Client: Here are the two sequences.

The target, an Arm DNA-binding domain-containing protein from Bacteroidaceae: MKSTFSVIYYLKRQVVKKDGTVPVMGRITVDGSQTQFSCKLTVDPKLWDTKGGRVTGRSTAALETNRMLDKMRVRINKHYQEIMERDNS

The starting design, an 80-residue minibinder: ESKLERIYLYVQSEQIIAKKVPGVSPEDIPEEVYNAMTAIAVNPGSISEEEFKQILKDNFPPEKIKNVDVKEIIKELEKQ

Predicted complex (target, then binder):
């Protein structure tokens, strides 16, 4: 049976900062178990694409936020691949 | 530790380093530092303050770590 793995991003909508932005959370799922973490980023909720897990638009802030989320997913996936490699040796 | 817990501890470790060691990118964190930090989080007291300080000295340029509060990093990890 193959190990399963995913990372998704979502908003913690119950927390609204004074400037109207909302924190971004990550959810890691491995083999049916999951946990959440703070991405330490905030976004304008009106610009959040829930299905895509990203900020819409082409503003500098939107592009930079999406770049940071993409890099984060890559690092988390790398950690998962390294764990899988150790467990198989 | 489950695979999930190990990944989570990697994420927490990089966030603590980003907060406590200014100017270090997550891509620049050596595996030895990750391993030490996860060991502290899983088993408090397993690595002494002096040992952890030496691990940081061995793995980062001196200018990045000269003002780092090692006690505070250990305290943050033990909260995990």
């Amino acid at each position: 049976m193959k190990s399963t793995f995913s990372v998704i991003y979502y908003l913690k909508r119950q927390v609204v900062k004074k400037d109207g932005t909302v924190p971004v959370m990550g959810r890691i799922t491995v083999d049916g178990s999951q946990t959440q973490f703070s991405c330490k980023l905030t976004v304008d909720p009106k610009l959040w694409d829930t299905k895509g897990g990203r900020v819409t638009g082409r503003s500098t802030a939107a592009l930079e936020t999406n770049r940071m989320l993409d890099k984060m997913r890559v690092r988390i996936n790398k950690h998962y691949q390294e764990i899988m490699e150790r467990d198989n040796s | 530790e489950s695979k999930l817990e190990r990944i989570y501890l990697y994420v927490q470790s990089e966030q603590i380093i980003a907060k406590k060691v200014p100017g270090v990118s997550p891509e620049d964190i050596p595996e030895e530092v990750y391993n030490a930090m996860t060991a502290i989080a899983v088993n408090p007291g397993s690595i002494s303050e002096e040992e952890f300080k030496q691990i940081l000295k061995d793995n980062f340029p001196p200018e990045k770590i000269k003002n780092v509060d090692v006690k505070e990093i250990i305290k943050e990890l033990e909260k995990q």

Where do they meet?

Consultant: The binder's first helix lies across the target's strand residues Ile28, Val30, Thr35 and Phe37 and helical residues Ile76, His79, Tyr80 and Ile83. Charged target residues surround this patch, including Asp31, Lys40, Arg75, Glu82, Arg86 and Asp87. The binder's following loop and second helix also make contact. All structures and binding effects here are computed, not measured, and may be mistaken.

Client: Does E14F weaken or strengthen the binder's association with the target?

Consultant: It greatly weakens it, in the prediction. Binder Glu14 forms a salt bridge with target Arg75, which phenylalanine cannot do. The variant has no reliable pose, so the cause is uncertain.

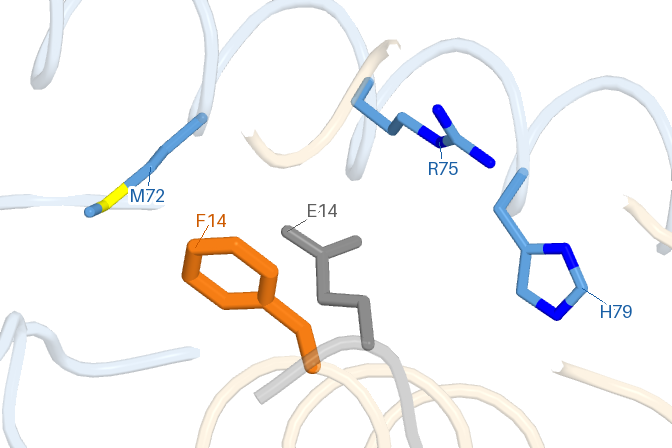
E14F near target Met72, Arg75 and His79, with the old side chain gray, the new one orange and target residues blue. The close-ups each come from a single predicted structure, whose polar contacts are dashed; some don't hold up in repeat predictions, and the text doesn't count them.

Client: Is binding worse or better with K3R?

Consultant: Better, as modelled. Binder Lys3 pairs with target Asp31 and rests against Val30, Ile83 and Met84. Arginine gives up Val30 but adds a salt bridge to Asp87 and a hydrogen bond to Ser3, probably through its broader charged tip. This becomes the baseline.

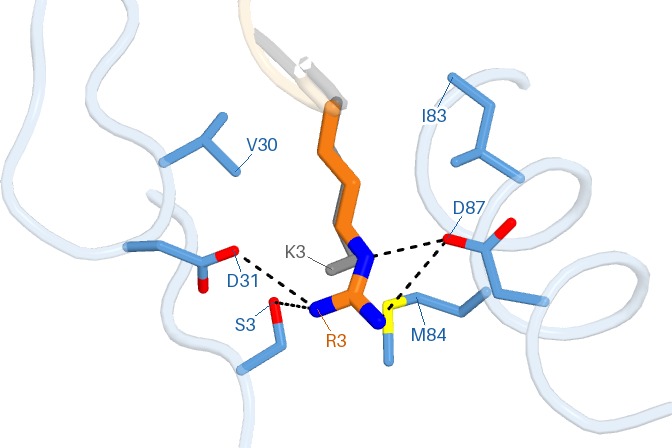
K3R among target Ser3, Asp31, Ile83, Met84 and Asp87.

Client: Would P26D be a step backward?

Consultant: Yes, predicted binding worsens sharply. Binder Pro26 leans on target Arg75, whereas aspartate pairs with Arg67 and makes a backbone hydrogen bond to Lys71. Binder Asp28 replaces Glu27 as a partner for Arg75. Losing the rigid proline may rearrange the loop at a cost the new bonds cannot repay.

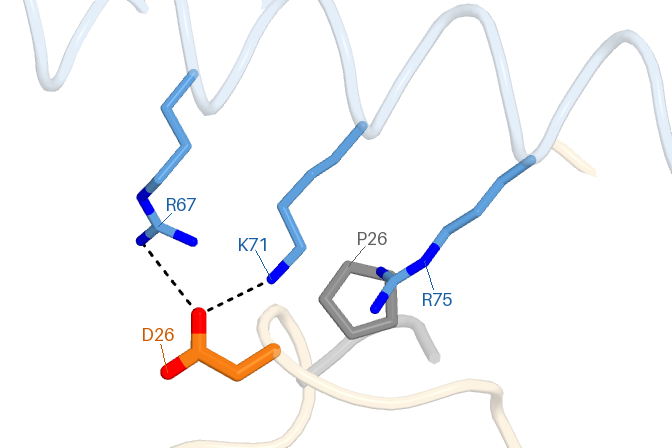
P26D near target Arg67, Lys71 and Arg75, with the old binder overlaid on the new pose.

Client: Is R3K with V21Y an upgrade or a downgrade?

Consultant: A large predicted downgrade, with no dependable pose. Lysine is the starting residue at binder position 3, so suspicion falls on the bulky tyrosine. However, binder Val21 has no lasting target contact, and the interface offers no explanation.

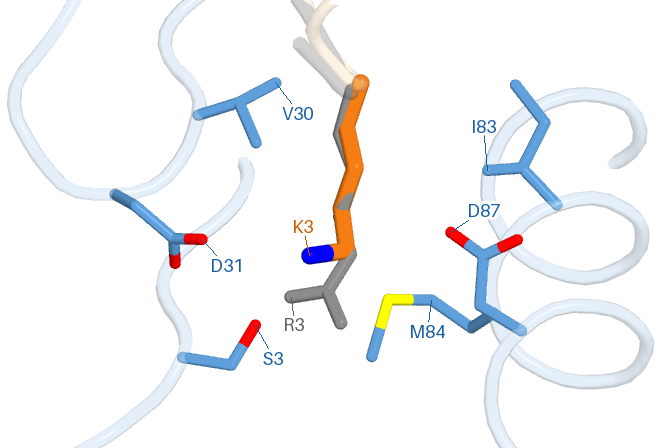
R3K beside target Asp31, Ile83 and Asp87.

Client: Do R3A and Q15R together weaken or strengthen the association?

Consultant: They weaken it greatly in the model. Binder Ala3 loses the salt bridges and only grazes target Ile83. Binder Gln15 hydrogen-bonds to the backbone of target Ser38, while arginine drops that bond and brings positive charge beside Lys40. Either edit could be responsible.

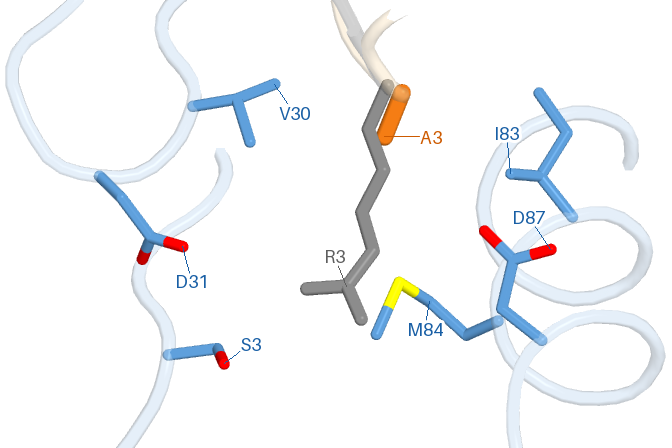
R3A near target Asp31, Ile83 and Asp87.

Client: Is binding worse or better with Q15G?

Consultant: Worse, by prediction. Without a side chain, binder position 15 loses its hold on target Ser38 and Lys40. Glycine also tends to destabilize helices, which may add to the cost.

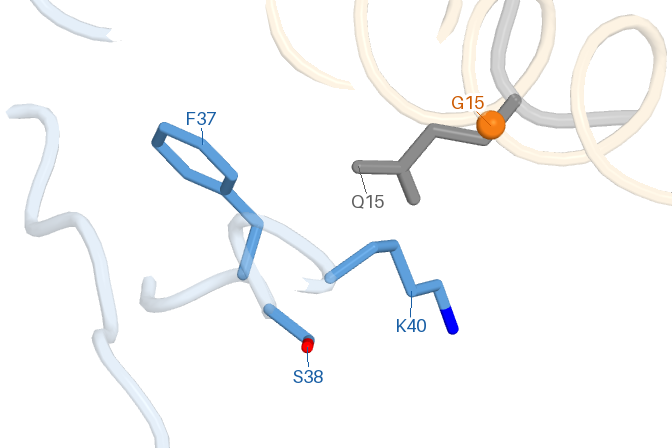
Q15G beside target Phe37, Ser38 and Lys40.

Client: Would Y10R with V21A be a step backward?

Consultant: No, a predicted step forward. Binder Tyr10 simply lies against target His79. Arginine keeps that contact, hydrogen-bonds to it and pairs with Glu82, while binder Glu14 also bonds to His79. Binder Ala21 stays off the interface, making arginine the likelier cause, though neither edit is isolated. Both join the baseline.

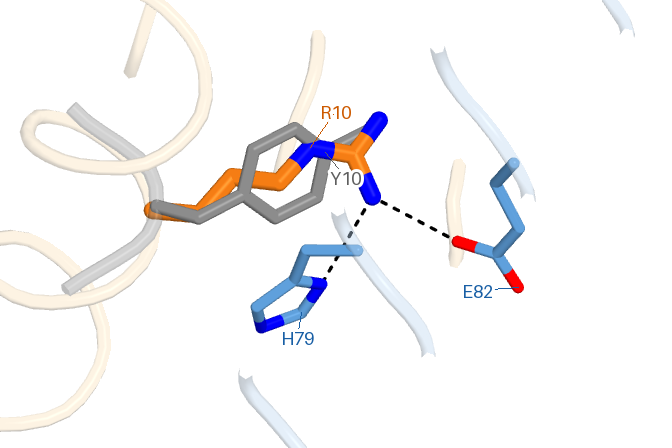
Y10R beside target His79 and Glu82.

Client: Is R3Y with P26Q an upgrade or a downgrade?

Consultant: A downgrade, as computed. Binder Tyr3 covers target Val30, Ile83 and Met84 and hydrogen-bonds to Asp87, but forms no salt bridges. Binder Gln26 still touches target Arg75, yet binder Glu27 loses its bridge there, again hinting that the loop is sensitive to replacing proline.

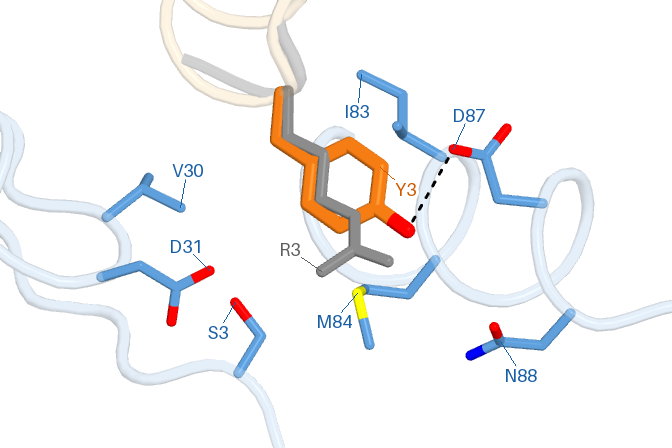
R3Y among target Val30, Ile83, Met84 and Asp87.

Client: Do R10H and E27I weaken or strengthen the association?

Consultant: The model has them weakening it considerably. Binder His10 touches target His79 but loses the hydrogen bond and the Glu82 pairing. Binder Ile27 trades its salt bridge with target Arg75 for a backbone hydrogen bond and contact with Met68 and Lys71. Both edits remove complementary charges, a plausible cost.

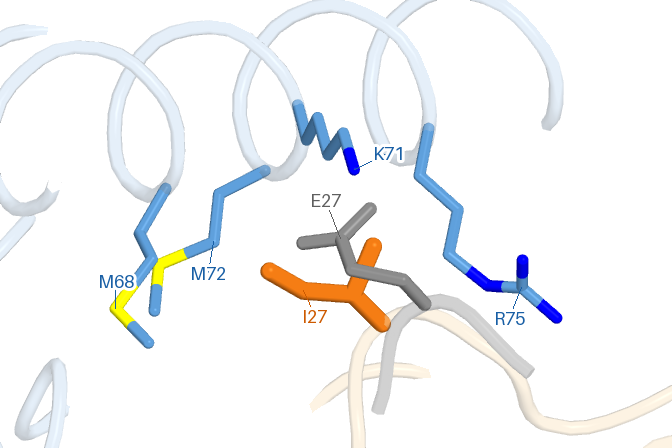
E27I near target Met68, Lys71 and Arg75, with the old binder overlaid on the new pose.

Client: Is binding worse or better with R3N and L4H?

Consultant: Much worse, in the prediction. Binder Asn3 retains only its contact with target Ile83. Binder Leu4 nestles against the target's strands, and histidine stays there but loses Ile28. Both replacements probably suit this hydrophobic patch poorly.

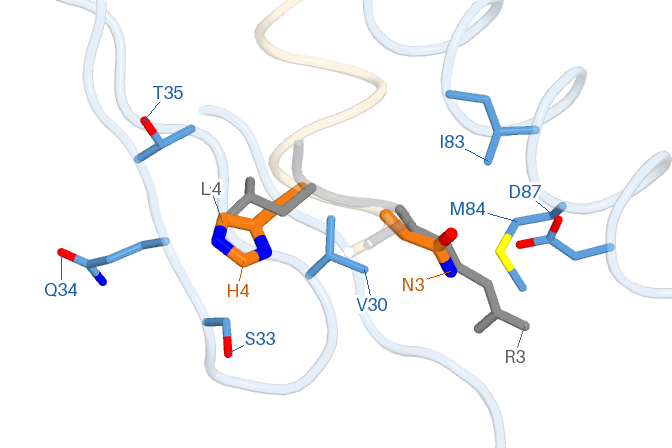
L4H and R3N near target Val30, Thr35, Ile83 and Asp87.

Client: Would L4M with I7G be a step backward?

Consultant: Yes, predicted binding falls steeply, and no trustworthy pose emerges. Binder Leu4 and Ile7 both touch target Ile28, and Ile7 also meets Tyr80. Methionine remains hydrophobic, but glycine could leave a cavity and loosen the helix, making it the likelier culprit.

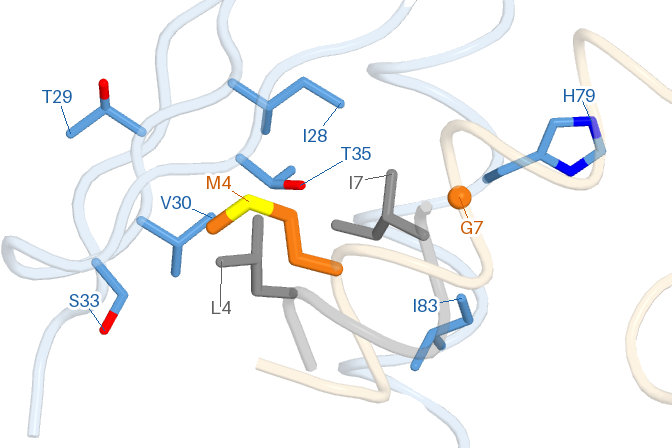
L4M and I7G near target Ile28, Val30, Thr35 and Ile83.

Client: Is R3L an upgrade or a downgrade?

Consultant: Neither; the model sees a sideways move. Binder Leu3 gives up the bridges to target Asp31 and Asp87, but keeps Ile83 and Met84 and adds Val30 and Tyr80. Hydrophobic contact apparently can substitute for charge here. The baseline keeps arginine.

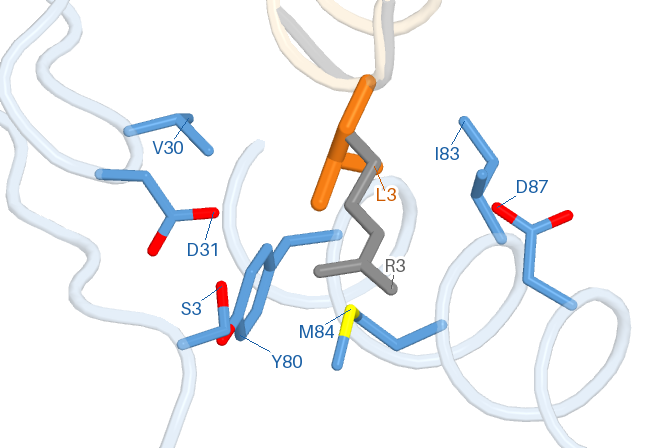
R3L among target Val30, Tyr80, Ile83 and Met84.

Client: Do R10Y and Q15E weaken or strengthen the association?

Consultant: They are predicted to weaken it greatly. Binder Tyr10 hydrogen-bonds to target Arg86, but lacks arginine's bonds to His79 and Glu82. Binder Glu15 touches target Lys40 without forming a salt bridge and loses the Ser38 bond, perhaps because glutamate cannot donate hydrogen bonds.

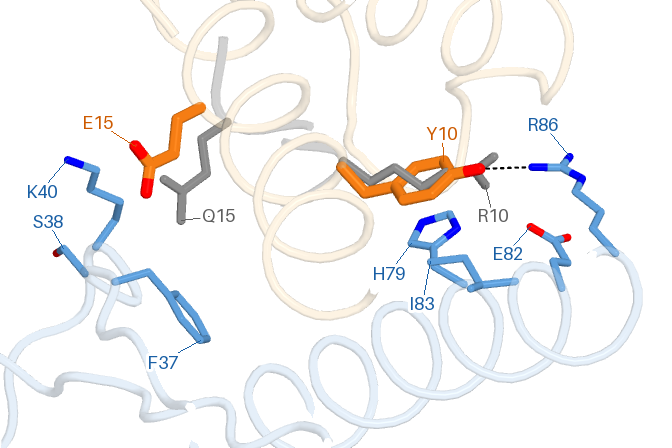
R10Y and Q15E near target Ser38, Lys40, His79, Glu82 and Arg86.

Client: Is binding worse or better with E14F and Q15N?

Consultant: Neither; predicted binding is about unchanged, so the baseline stands. Binder Phe14 lies against target Arg75, without glutamate's salt bridge or His79 bond. Binder Asn15 loses target Ser38 and just brushes Lys40. Given E14F's earlier result, its effect seems to depend on context, but the contacts don't reveal whether Asn15 or the newer baseline compensates.

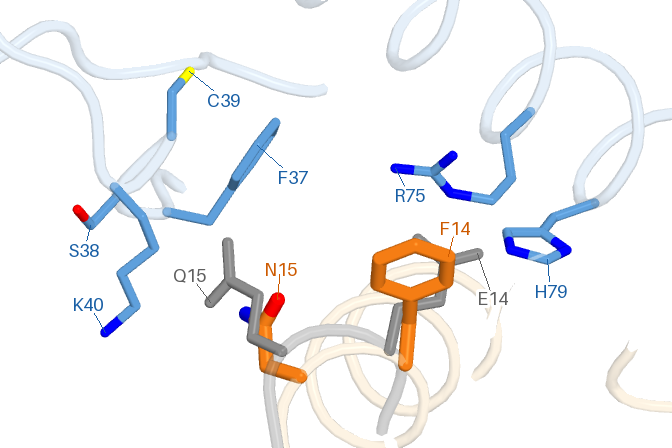
Q15N and E14F near target Ser38, Lys40, Arg75 and His79.

Client: Would Q15M with Y34V be a step backward?

Consultant: Yes, a big one in the model. Binder Met15 keeps target Lys40 but loses the Ser38 bond. Binder Tyr34 rests on target His79, which valine no longer reaches, and binder Arg10 loses its bonds to His79 and Glu82. The tyrosine may support that cluster.

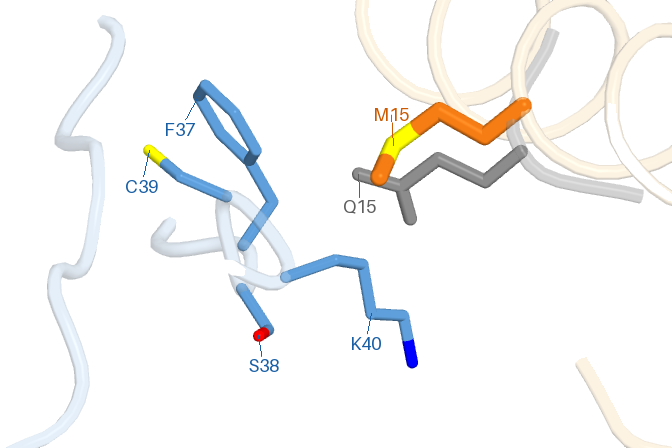
Q15M beside target Phe37, Ser38 and Lys40.

Client: Is R3K alone an upgrade or a downgrade?

Consultant: Neither; it is computed to be about level. Binder Lys3 loses target Asp31, keeps Asp87, Ile83 and Met84, and adds Val30. Arginine stays in the baseline, though its earlier advantage doesn't recur. This further implicates V21Y in the earlier pair.

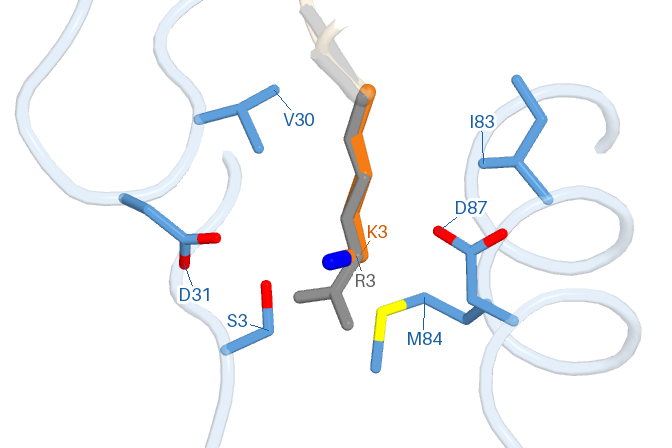
R3K among target Val30, Asp31, Ile83, Met84 and Asp87.

Client: Do E14Q and Y34R weaken or strengthen the association?

Consultant: They weaken it substantially, as modelled. Binder Gln14 keeps the hydrogen bond to target His79 but loses Arg75. Binder Arg34 leaves His79 and sits near target Arg86, where repulsion is likely. Their shares of the loss are unclear.

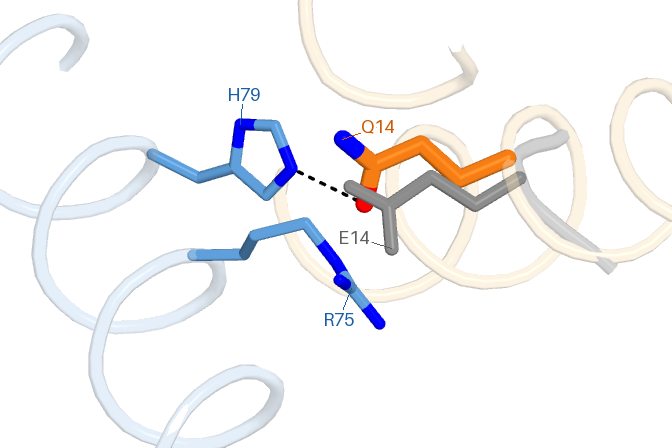
E14Q beside target Arg75 and His79.

Client: Is binding worse or better with Q15N and N35D?

Consultant: Better, by prediction. Binder Asn15 touches target Lys40 without the Ser38 bond. Binder Asn35 only skims target Arg86, whereas aspartate forms a salt bridge with it, although binder Arg10 loses its bridge to target Glu82. The new pairing plausibly helps, but neither edit is isolated. Both enter the baseline.

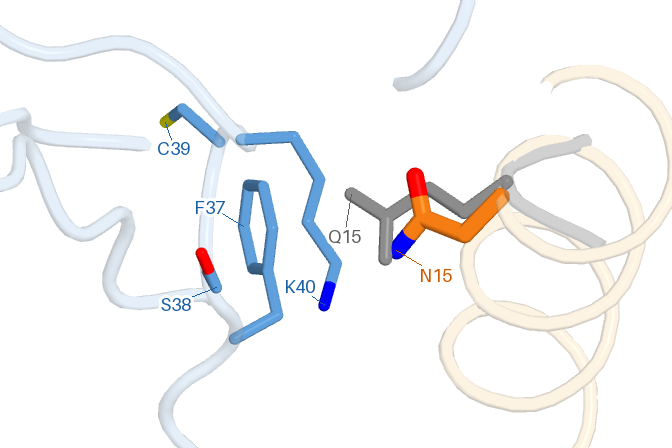
Q15N beside target Phe37, Ser38 and Lys40.

Client: Which design is best overall?

Consultant: That one, carrying K3R, Y10R, Q15N, V21A and N35D. It is predicted to bind far better than the start, with a confidently modelled interface.

Its sequence is: ESRLERIYLRVQSENIIAKKAPGVSPEDIPEEVYDAMTAIAVNPGSISEEEFKQILKDNFPPEKIKNVDVKEIIKELEKQ

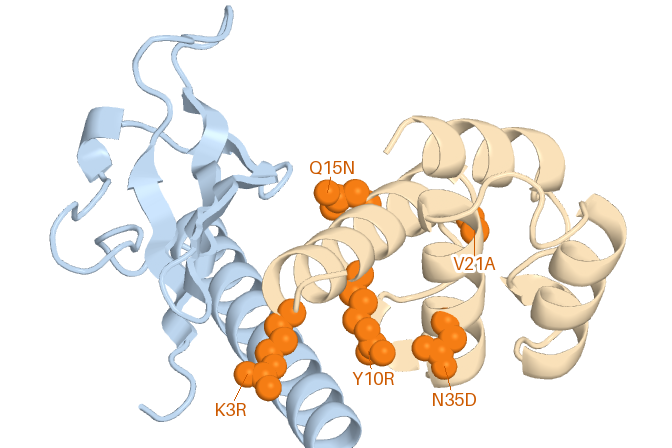
The final complex, with the target pale blue, the binder pale orange and side chains that differ from the start as orange spheres.

Client: What does this target want from a binder?

Consultant: The predictions favor a hydrophobic center, with binder Leu4, Ile7, Tyr8 and Val11 over the target's strands and neighboring helix. Binder position 3 suits arginine, lysine or leucine, all able to cover target Ile83 and Met84.

Around that center, they favor matched charges: binder Arg6 facing target Asp87, binder Glu14 and Glu27 facing target Arg75, and binder Glu31 and Asp35 facing target Arg86. Binder Arg10 and Tyr34 flank target His79, and an amide suits binder position 15 beside target Lys40. Some of these preferences rest on paired edits or contacts alone.

They discourage replacing binder Pro26 or Tyr34, glycine in the contact helix, short side chains at position 3, tyrosine at 21, and adding positive charge at 15 or 34, opposite the target's own.